The nanobody in this study covers a patch on a spore germination cell wall hydrolase CwlJ-like protein from Betaproteobacteria. The patch centers on the end of a helix and the loop that follows it, with a second helix and the start of the chain alongside. Every structure and outcome here is a computed prediction, and none comes from an experiment.

Target sequence: MPPTKQADVLARTIWGEAGGEAEPEAAMRAVACVVLNRVKRQTYWGKTIAEVCRKPYQFSCWNSGSTRLPAMRAADARTPNFTLACQIAQLAVQDQLPDSTQAATHFYAPKLVAPPRWAQGRASCARIGGHLFFNNIP

Starting nanobody: QVQLVESGGGLVQPGGSLRLSCAASGFTFSESGMNWYRQVPGQGLEWVTSILGLGLASYADSVKGRFTVSRDNPKSTVSLQMNSLKPEDTGVYYCMARNYLLGPTRHWGQGTQVTVSS

A model of the two together, with the target as the first chain:
Amino acid sequence: MPPTKQADVLARTIWGEAGGEAEPEAAMRAVACVVLNRVKRQTYWGKTIAEVCRKPYQFSCWNSGSTRLPAMRAADARTPNFTLACQIAQLAVQDQLPDSTQAATHFYAPKLVAPPRWAQGRASCARIGGHLFFNNIP
Amino acid sequence: QVQLVESGGGLVQPGGSLRLSCAASGFTFSESGMNWYRQVPGQGLEWVTSILGLGLASYADSVKGRFTVSRDNPKSTVSLQMNSLKPEDTGVYYCMARNYLLGPTRHWGQGTQVTVSS
């Protein structure tokens, strides 16, 4: 995937995961940090931003049944918070996004889903927006 | 073969000025954020300033108003103008580049010494 399209994938990913929150900037920045933290690990999650974002079942906004997917694909400069998502993605790819998540690689929204098995018995390292973040998952 | 080469360091009196330069090659310079860090004696590596590919800059609080970062994309160079220098600015200054579109690796220059002393 070309570099310019990878930044677009990141923008759509963080917008799809967090762009609808009451405080979307902090939440979208935190999701971008998780993507970059996974890229830094160079593991089965993927080795590029696009691979990490599109890894099946890792970011639910990309799932074929996602109610966010049509809006994500249609989002442009007039879509609420999408310009902000693009700005955050540009900071992230250029290594200008401070890590607000303490190197987290996992998160979930406790008001929307029960704790996933990987989270049970583990302390979150951050709570940002409606998400709990974890940096201690093998 | 990413290469970063800093220059322009030297000895200067307090209140003086220096202009550092970093020549870059081996990557898509205009699409990469560029950074200056410094190693201050007795302290760890400290972030000084960053500049996005299109020129938007950010600064550590300790240097705001005194330091100005700029870039010349056609020449693949980033510069750091340092004014009103203080003894606490003494250290080795490194430029650093990372572009996550190309991978997670930080690329460092070898550094240039700045000494602020009366």

Residues are numbered sequentially along each chain, without an antibody numbering scheme. At the start, the binder's CDR1 and CDR2 face target Leu91, Gln94 and Gln96. Its CDR3 reaches target Val93 and Asp95, along with Leu36, Lys40, Gln42, Pro3 and Gln6. Each variant is built on the working design, the best so far, and compared with it.

## Variant 1: L101M

Binder Leu101, in CDR3, rests against target Pro3, Gln6 and Val93. With methionine there, the variant scores below the working design. No reliable binding pose emerges. Methionine is similarly hydrophobic but longer and more flexible, so leucine's shape may matter here.

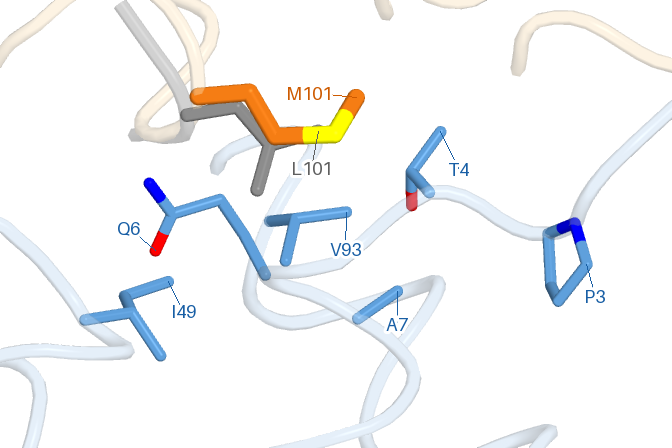
L101M near target Pro3, Gln6 and Val93, with the old side chain gray, the new one orange and target residues blue. The close-ups each come from a single predicted structure, whose polar contacts are dashed; the discussion ignores those that don't recur across predictions.

## Variant 2: E31L, S32T, R106S

Binder Glu31 and Ser32, in CDR1, graze target Gln94, and Glu31 also brushes Pro3. Arg106, in CDR3, lightly touches target Asp95. The predicted effect of replacing all three is negative. The pose becomes uncertain, and such faint contacts do little to explain why.

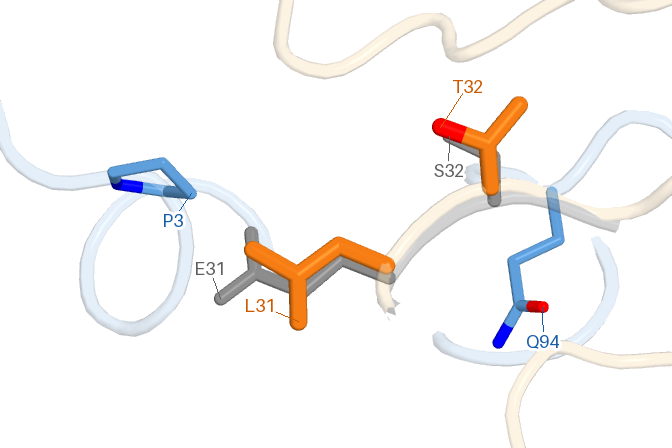
E31L and S32T beside target Pro3 and Gln94.

## Variant 3: N35V, S50F, G53L

Binder Asn35 and Ser50 both hydrogen-bond to target Gln96, while the backbone of Gly53 bonds to target Gln94. Predicted affinity decreases sharply, and the nanobody cannot be placed with confidence. Valine and phenylalanine side chains cannot supply those bonds, and leucine may crowd the backbone contact, though the three effects cannot be separated.

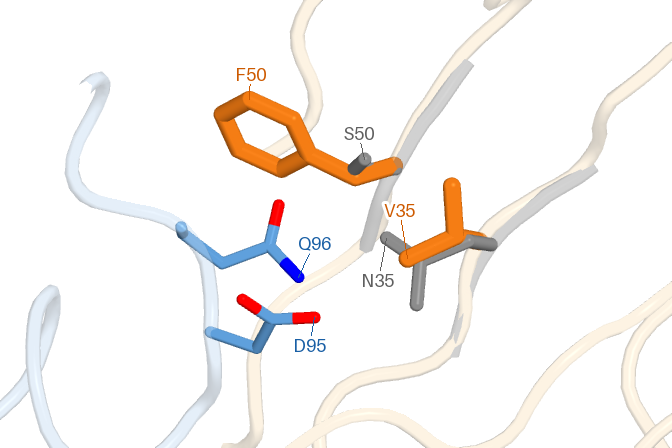
S50F and N35V overlaid on the earlier pose, with target Asp95 and Gln96.

## Variant 4: N99S

Binder Asn99, in CDR3, makes only glancing contact with target Val93. The serine variant comes out far behind in the prediction, without a dependable pose. That small contact cannot account for the drop, but asparagine may help shape the loop that presents Tyr100 and Leu101.

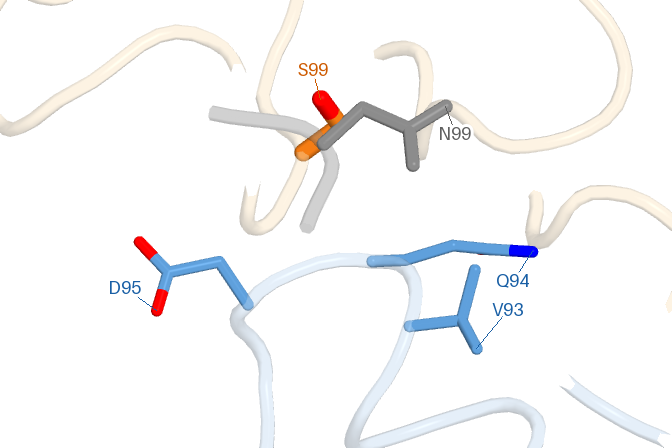
N99S with target Val93, Gln94 and Asp95.

## Variant 5: T28D

Binder Thr28, in CDR1, has no lasting contact with the target. With aspartate in its place, the nanobody is expected to be a much weaker binder. Its placement is unresolved, and the contacts offer no explanation. A position outside the interface is not necessarily free to change.

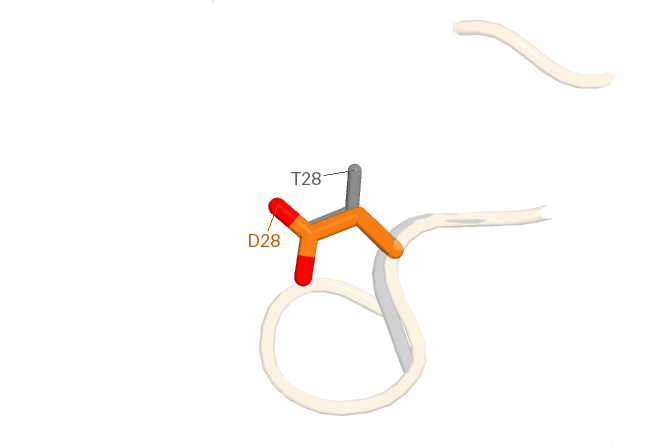
T28D overlaid on the earlier pose, with no target residue near enough to draw.

## Variant 6: L101I

This substitution moves the side-chain branch of binder Leu101, which lies against target Pro3, Gln6 and Val93, closer to the backbone. The variant scores far below the working design and has no trustworthy pose. Together with the methionine result, this suggests that hydrophobicity alone is not enough at this position.

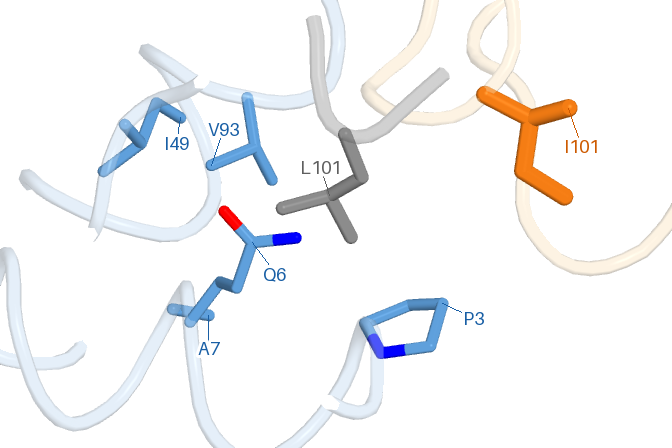
L101I overlaid on the earlier pose, near target Pro3, Gln6 and Val93.

## Variant 7: L52M, L56T, L102H

Binder Leu52, in CDR2, sits against target Leu91, Gln94 and Gln96. Neither Leu56 in CDR2 nor Leu102 in CDR3 touches the target consistently. Predicted affinity increases, and all three substitutions enter the working design.

Met52 keeps the same partners, Thr56 stays clear of the target, and His102 just reaches target Pro3. Methionine may settle more easily into the site, or replacing two unengaged leucines with polar residues may help. No single substitution can take the credit.

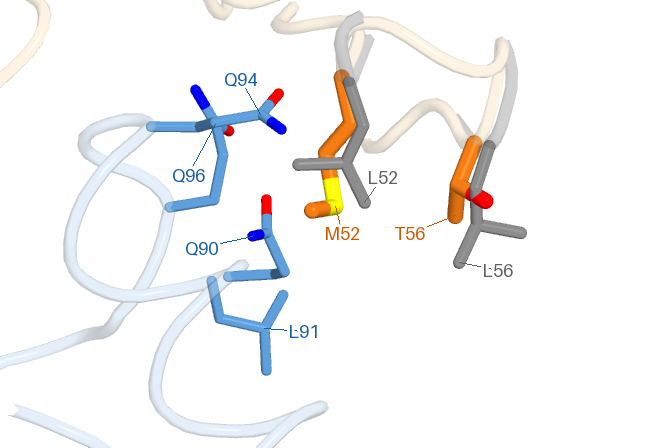
L52M and L56T with target Gln90, Leu91, Gln94 and Gln96.

## Variant 8: E31D, G33R, G53D

In the updated working design, binder Glu31 brushes target Thr4 and Gln94, Gly33 grazes Gln94 and Gln96, and the Gly53 backbone still bonds to Gln94. The predicted effect is strongly negative, leaving no well-defined complex. Charged side chains at the two glycine positions may find too little room against the target.

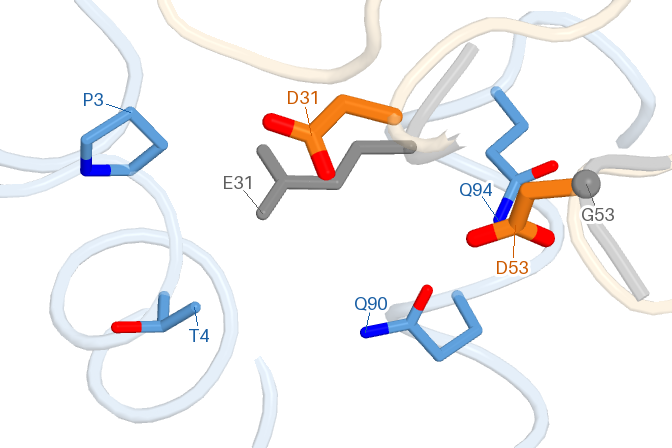
E31D and G53D overlaid on the earlier pose, with target Pro3, Thr4, Gln90 and Gln94.

## Variant 9: G33D, N35D, G53L

Binder Gly33 lies lightly against target Gln94 and Gln96, Asn35 hydrogen-bonds to Gln96, and Gly53 bonds to Gln94 through its backbone. This combination falls far behind in the prediction, and its pose is unclear. Besides crowding the glycine sites, it puts two negative charges in the neighborhood of target Asp95, which could be unfavorable.

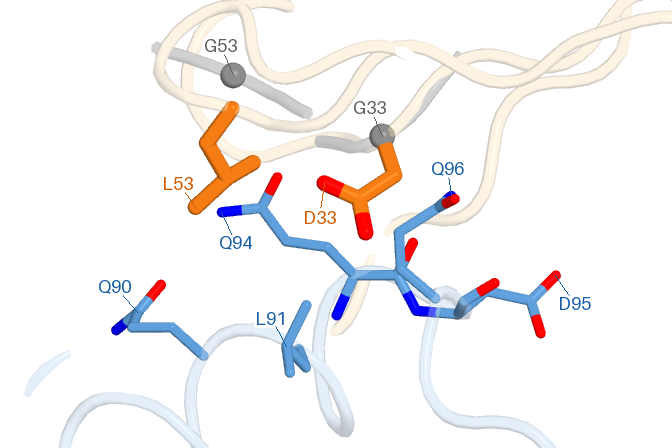
G53L and G33D overlaid on the earlier pose, near target Gln94, Asp95 and Gln96.

## Variant 10: P104W

Binder Pro104, in CDR3, nestles against target Val39, Lys40 and Gln42. Tryptophan here gives a large decrease in predicted affinity, with no convincing pose. Its bulky rings may not fit where proline does, and the loop also loses proline's rigidity.

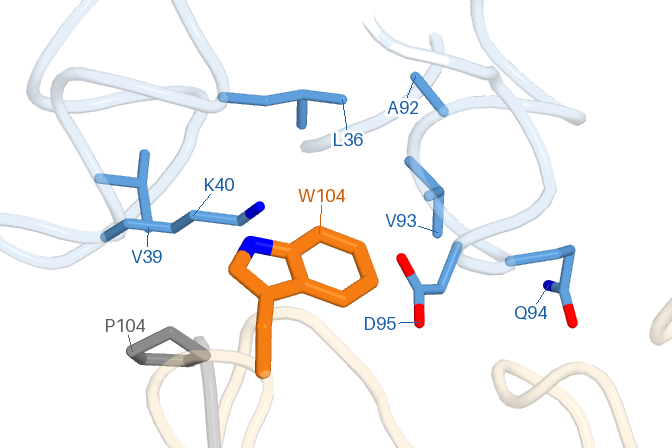
P104W with target residues including Leu36, Val39 and Lys40.

## Variant 11: S50D, G53F, L101D

Binder Ser50 hydrogen-bonds to target Gln96, and Gly53 to Gln94. Leu101 contacts target Pro3, Gln6 and Val93, and its backbone now also bonds to Gln6. The variant is expected to be a far weaker binder, and no pose is well supported. Placing a charge against nonpolar Pro3 and Val93 is one plausible cost, and bulk at position 53 is another.

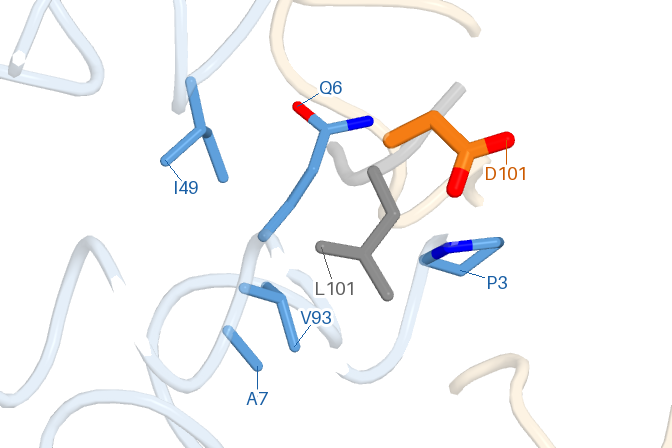
L101D overlaid on the earlier pose, near target Pro3, Gln6 and Val93.

## Variant 12: P104S

A small polar residue replaces binder Pro104 and its packing against target Val39, Lys40 and Gln42. The result scores below the working design. Ser104 retains only a faint contact with Gln42, although the binder's Gly33 regains a backbone hydrogen bond to target Gln94 that the starting design has. With both a larger and a smaller residue behind, proline's compact, stiff ring seems to suit this spot.

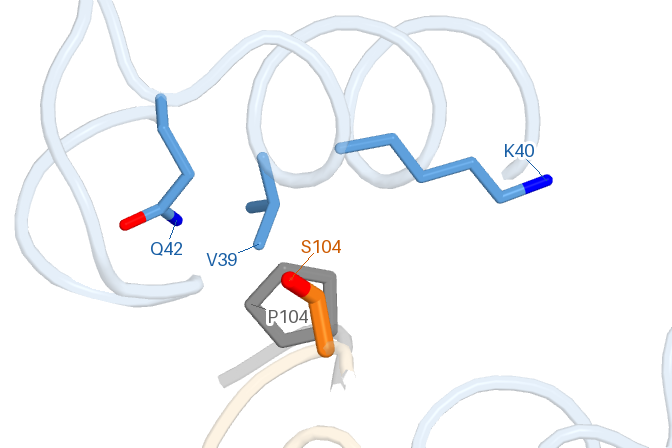
P104S with target Val39, Lys40 and Gln42.

## Variant 13: M52W

Binder Met52 fits against target Leu91, Gln94 and Gln96. For tryptophan, the predicted effect is negative and large. The complex no longer takes a clear shape. The site accommodates leucine and methionine, so a broad, rigid ring is probably too much for it.

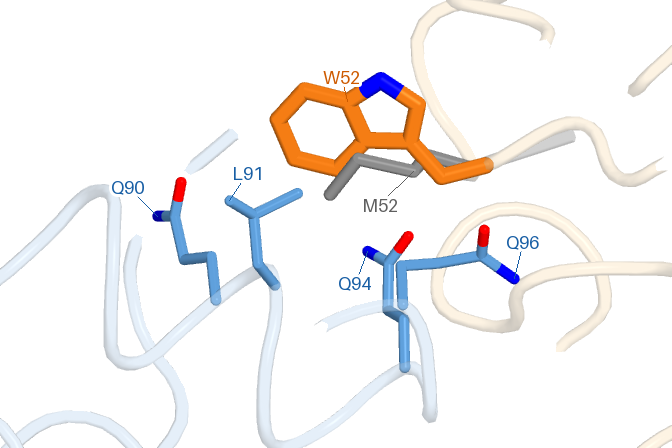
M52W with target Gln90, Leu91, Gln94 and Gln96.

## Variant 14: E31Y, S32Q, P104E

Binder Glu31 skims target Thr4 and Gln94, Ser32 skims Gln94, and Pro104 leans on Val39, Lys40 and Gln42. The variant comes out well behind in the prediction and lacks a settled pose. Glutamate could in principle pair with target Lys40, but losing proline is already costly in the single substitutions. The larger CDR1 residues may add to that cost.

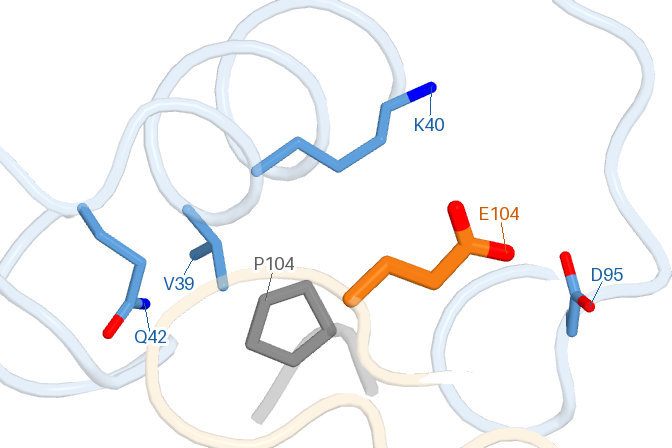
P104E overlaid on the earlier pose, with target Val39, Lys40, Gln42 and Asp95.

## Variant 15: G33N, N35E, Y100V

Binder Gly33 grazes target Gln94 and Gln96, and Asn35 bonds to Gln96. Tyr100, in CDR3, spans target Leu36, Lys40, Val93 and Asp95, with a backbone-to-backbone hydrogen bond to Val93. Predicted affinity decreases steeply, and the binding position is in doubt. Valine is probably too short to cover tyrosine's surface, but the two CDR1 changes may share the blame.

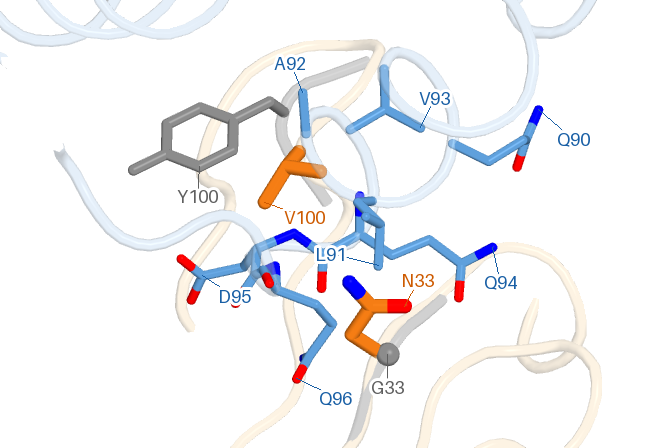
Y100V and G33N overlaid on the earlier pose, along target residues Gln90 to Gln96.

## Variant 16: R98G

Binder Arg98, at the base of CDR3, lies against target Asp95 and forms a salt bridge with it. Glycine removes the side chain entirely. The variant scores above the working design and replaces it.

Gly98 only brushes target Gln94 and Asp95, but binder Arg106 takes over the salt bridge. Tyr100 extends its packing to target Val39 and Ile49, while Pro104 loses contact with Lys40. Removing arginine probably gives CDR3 room to reseat. It may also ease repulsion, since Arg98 lies close to the positively charged target Lys40 in the starting design.

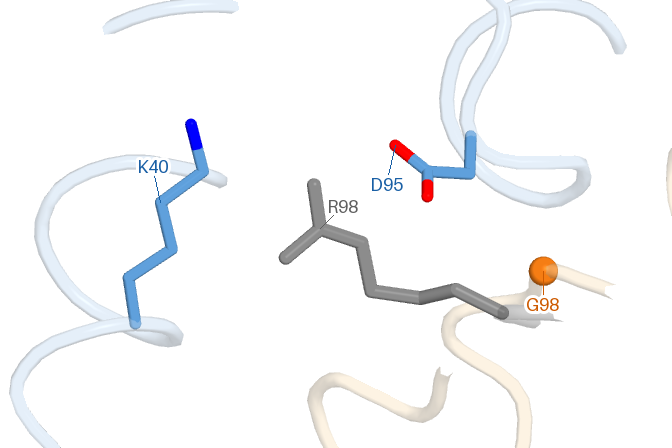
R98G with target Lys40 and Asp95.

## Variant 17: M52L, G98R, Y100L

Binder Met52 now contacts target Gln90, Leu91 and Gln94, and Gly98 lightly touches Gln94 and Asp95. Tyr100 covers target Leu36, Val39, Lys40, Ile49, Val93 and Asp95 and keeps its backbone bond to Val93. Restoring the two original residues while swapping tyrosine for leucine is expected to give a much weaker binder. No firm pose remains. The return of Arg98 reverses a predicted gain, and leucine probably cannot match the reach of the aromatic ring.

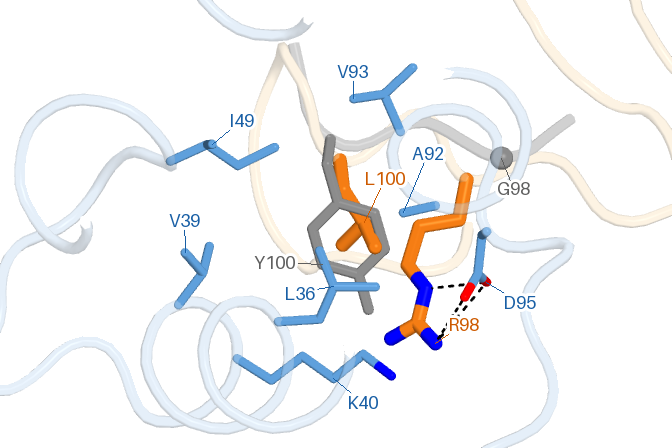
Y100L and G98R with target residues including Leu36, Val39, Lys40, Ile49 and Asp95.

## What the predictions favor

The best design is variant 16, which carries L52M, L56T, R98G and L102H. It scores far above the starting nanobody, and its modelled interface is moderately confident.

Final nanobody: QVQLVESGGGLVQPGGSLRLSCAASGFTFSESGMNWYRQVPGQGLEWVTSIMGLGTASYADSVKGRFTVSRDNPKSTVSLQMNSLKPEDTGVYYCMAGNYLHGPTRHWGQGTQVTVSS

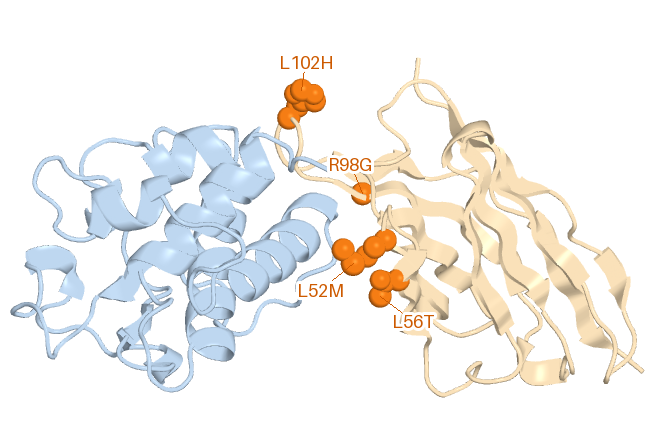
The final complex, with the target pale blue, the binder pale orange and the side chains that differ from the start as orange spheres.

The predictions favor a broad aromatic side chain at binder position 100, covering the largely hydrophobic surface around target Leu36, Val39, Ile49 and Val93. Compact Pro104 sits beside it, against target Val39 and Gln42. Glycine is preferred to arginine at position 98, leaving Arg106 to pair with target Asp95.

On the other side, target Gln96 is met by small, neutral hydrogen-bonding residues, Asn35 and Ser50. Target Gln94 bonds to the backbone of Gly53, and Leu91 is matched by a slender hydrophobic residue, Met52. The support for Asn35, Ser50, Gly53 and Tyr100 comes from their contacts and from combined substitutions, so their individual contributions remain uncertain.

The predictions argue against tryptophan at binder positions 52 and 104, added side chains at Gly33 and Gly53, and acidic residues facing target Gln96. They also favor keeping Thr28, Asn99 and Leu101, where even modest substitutions lower predicted affinity.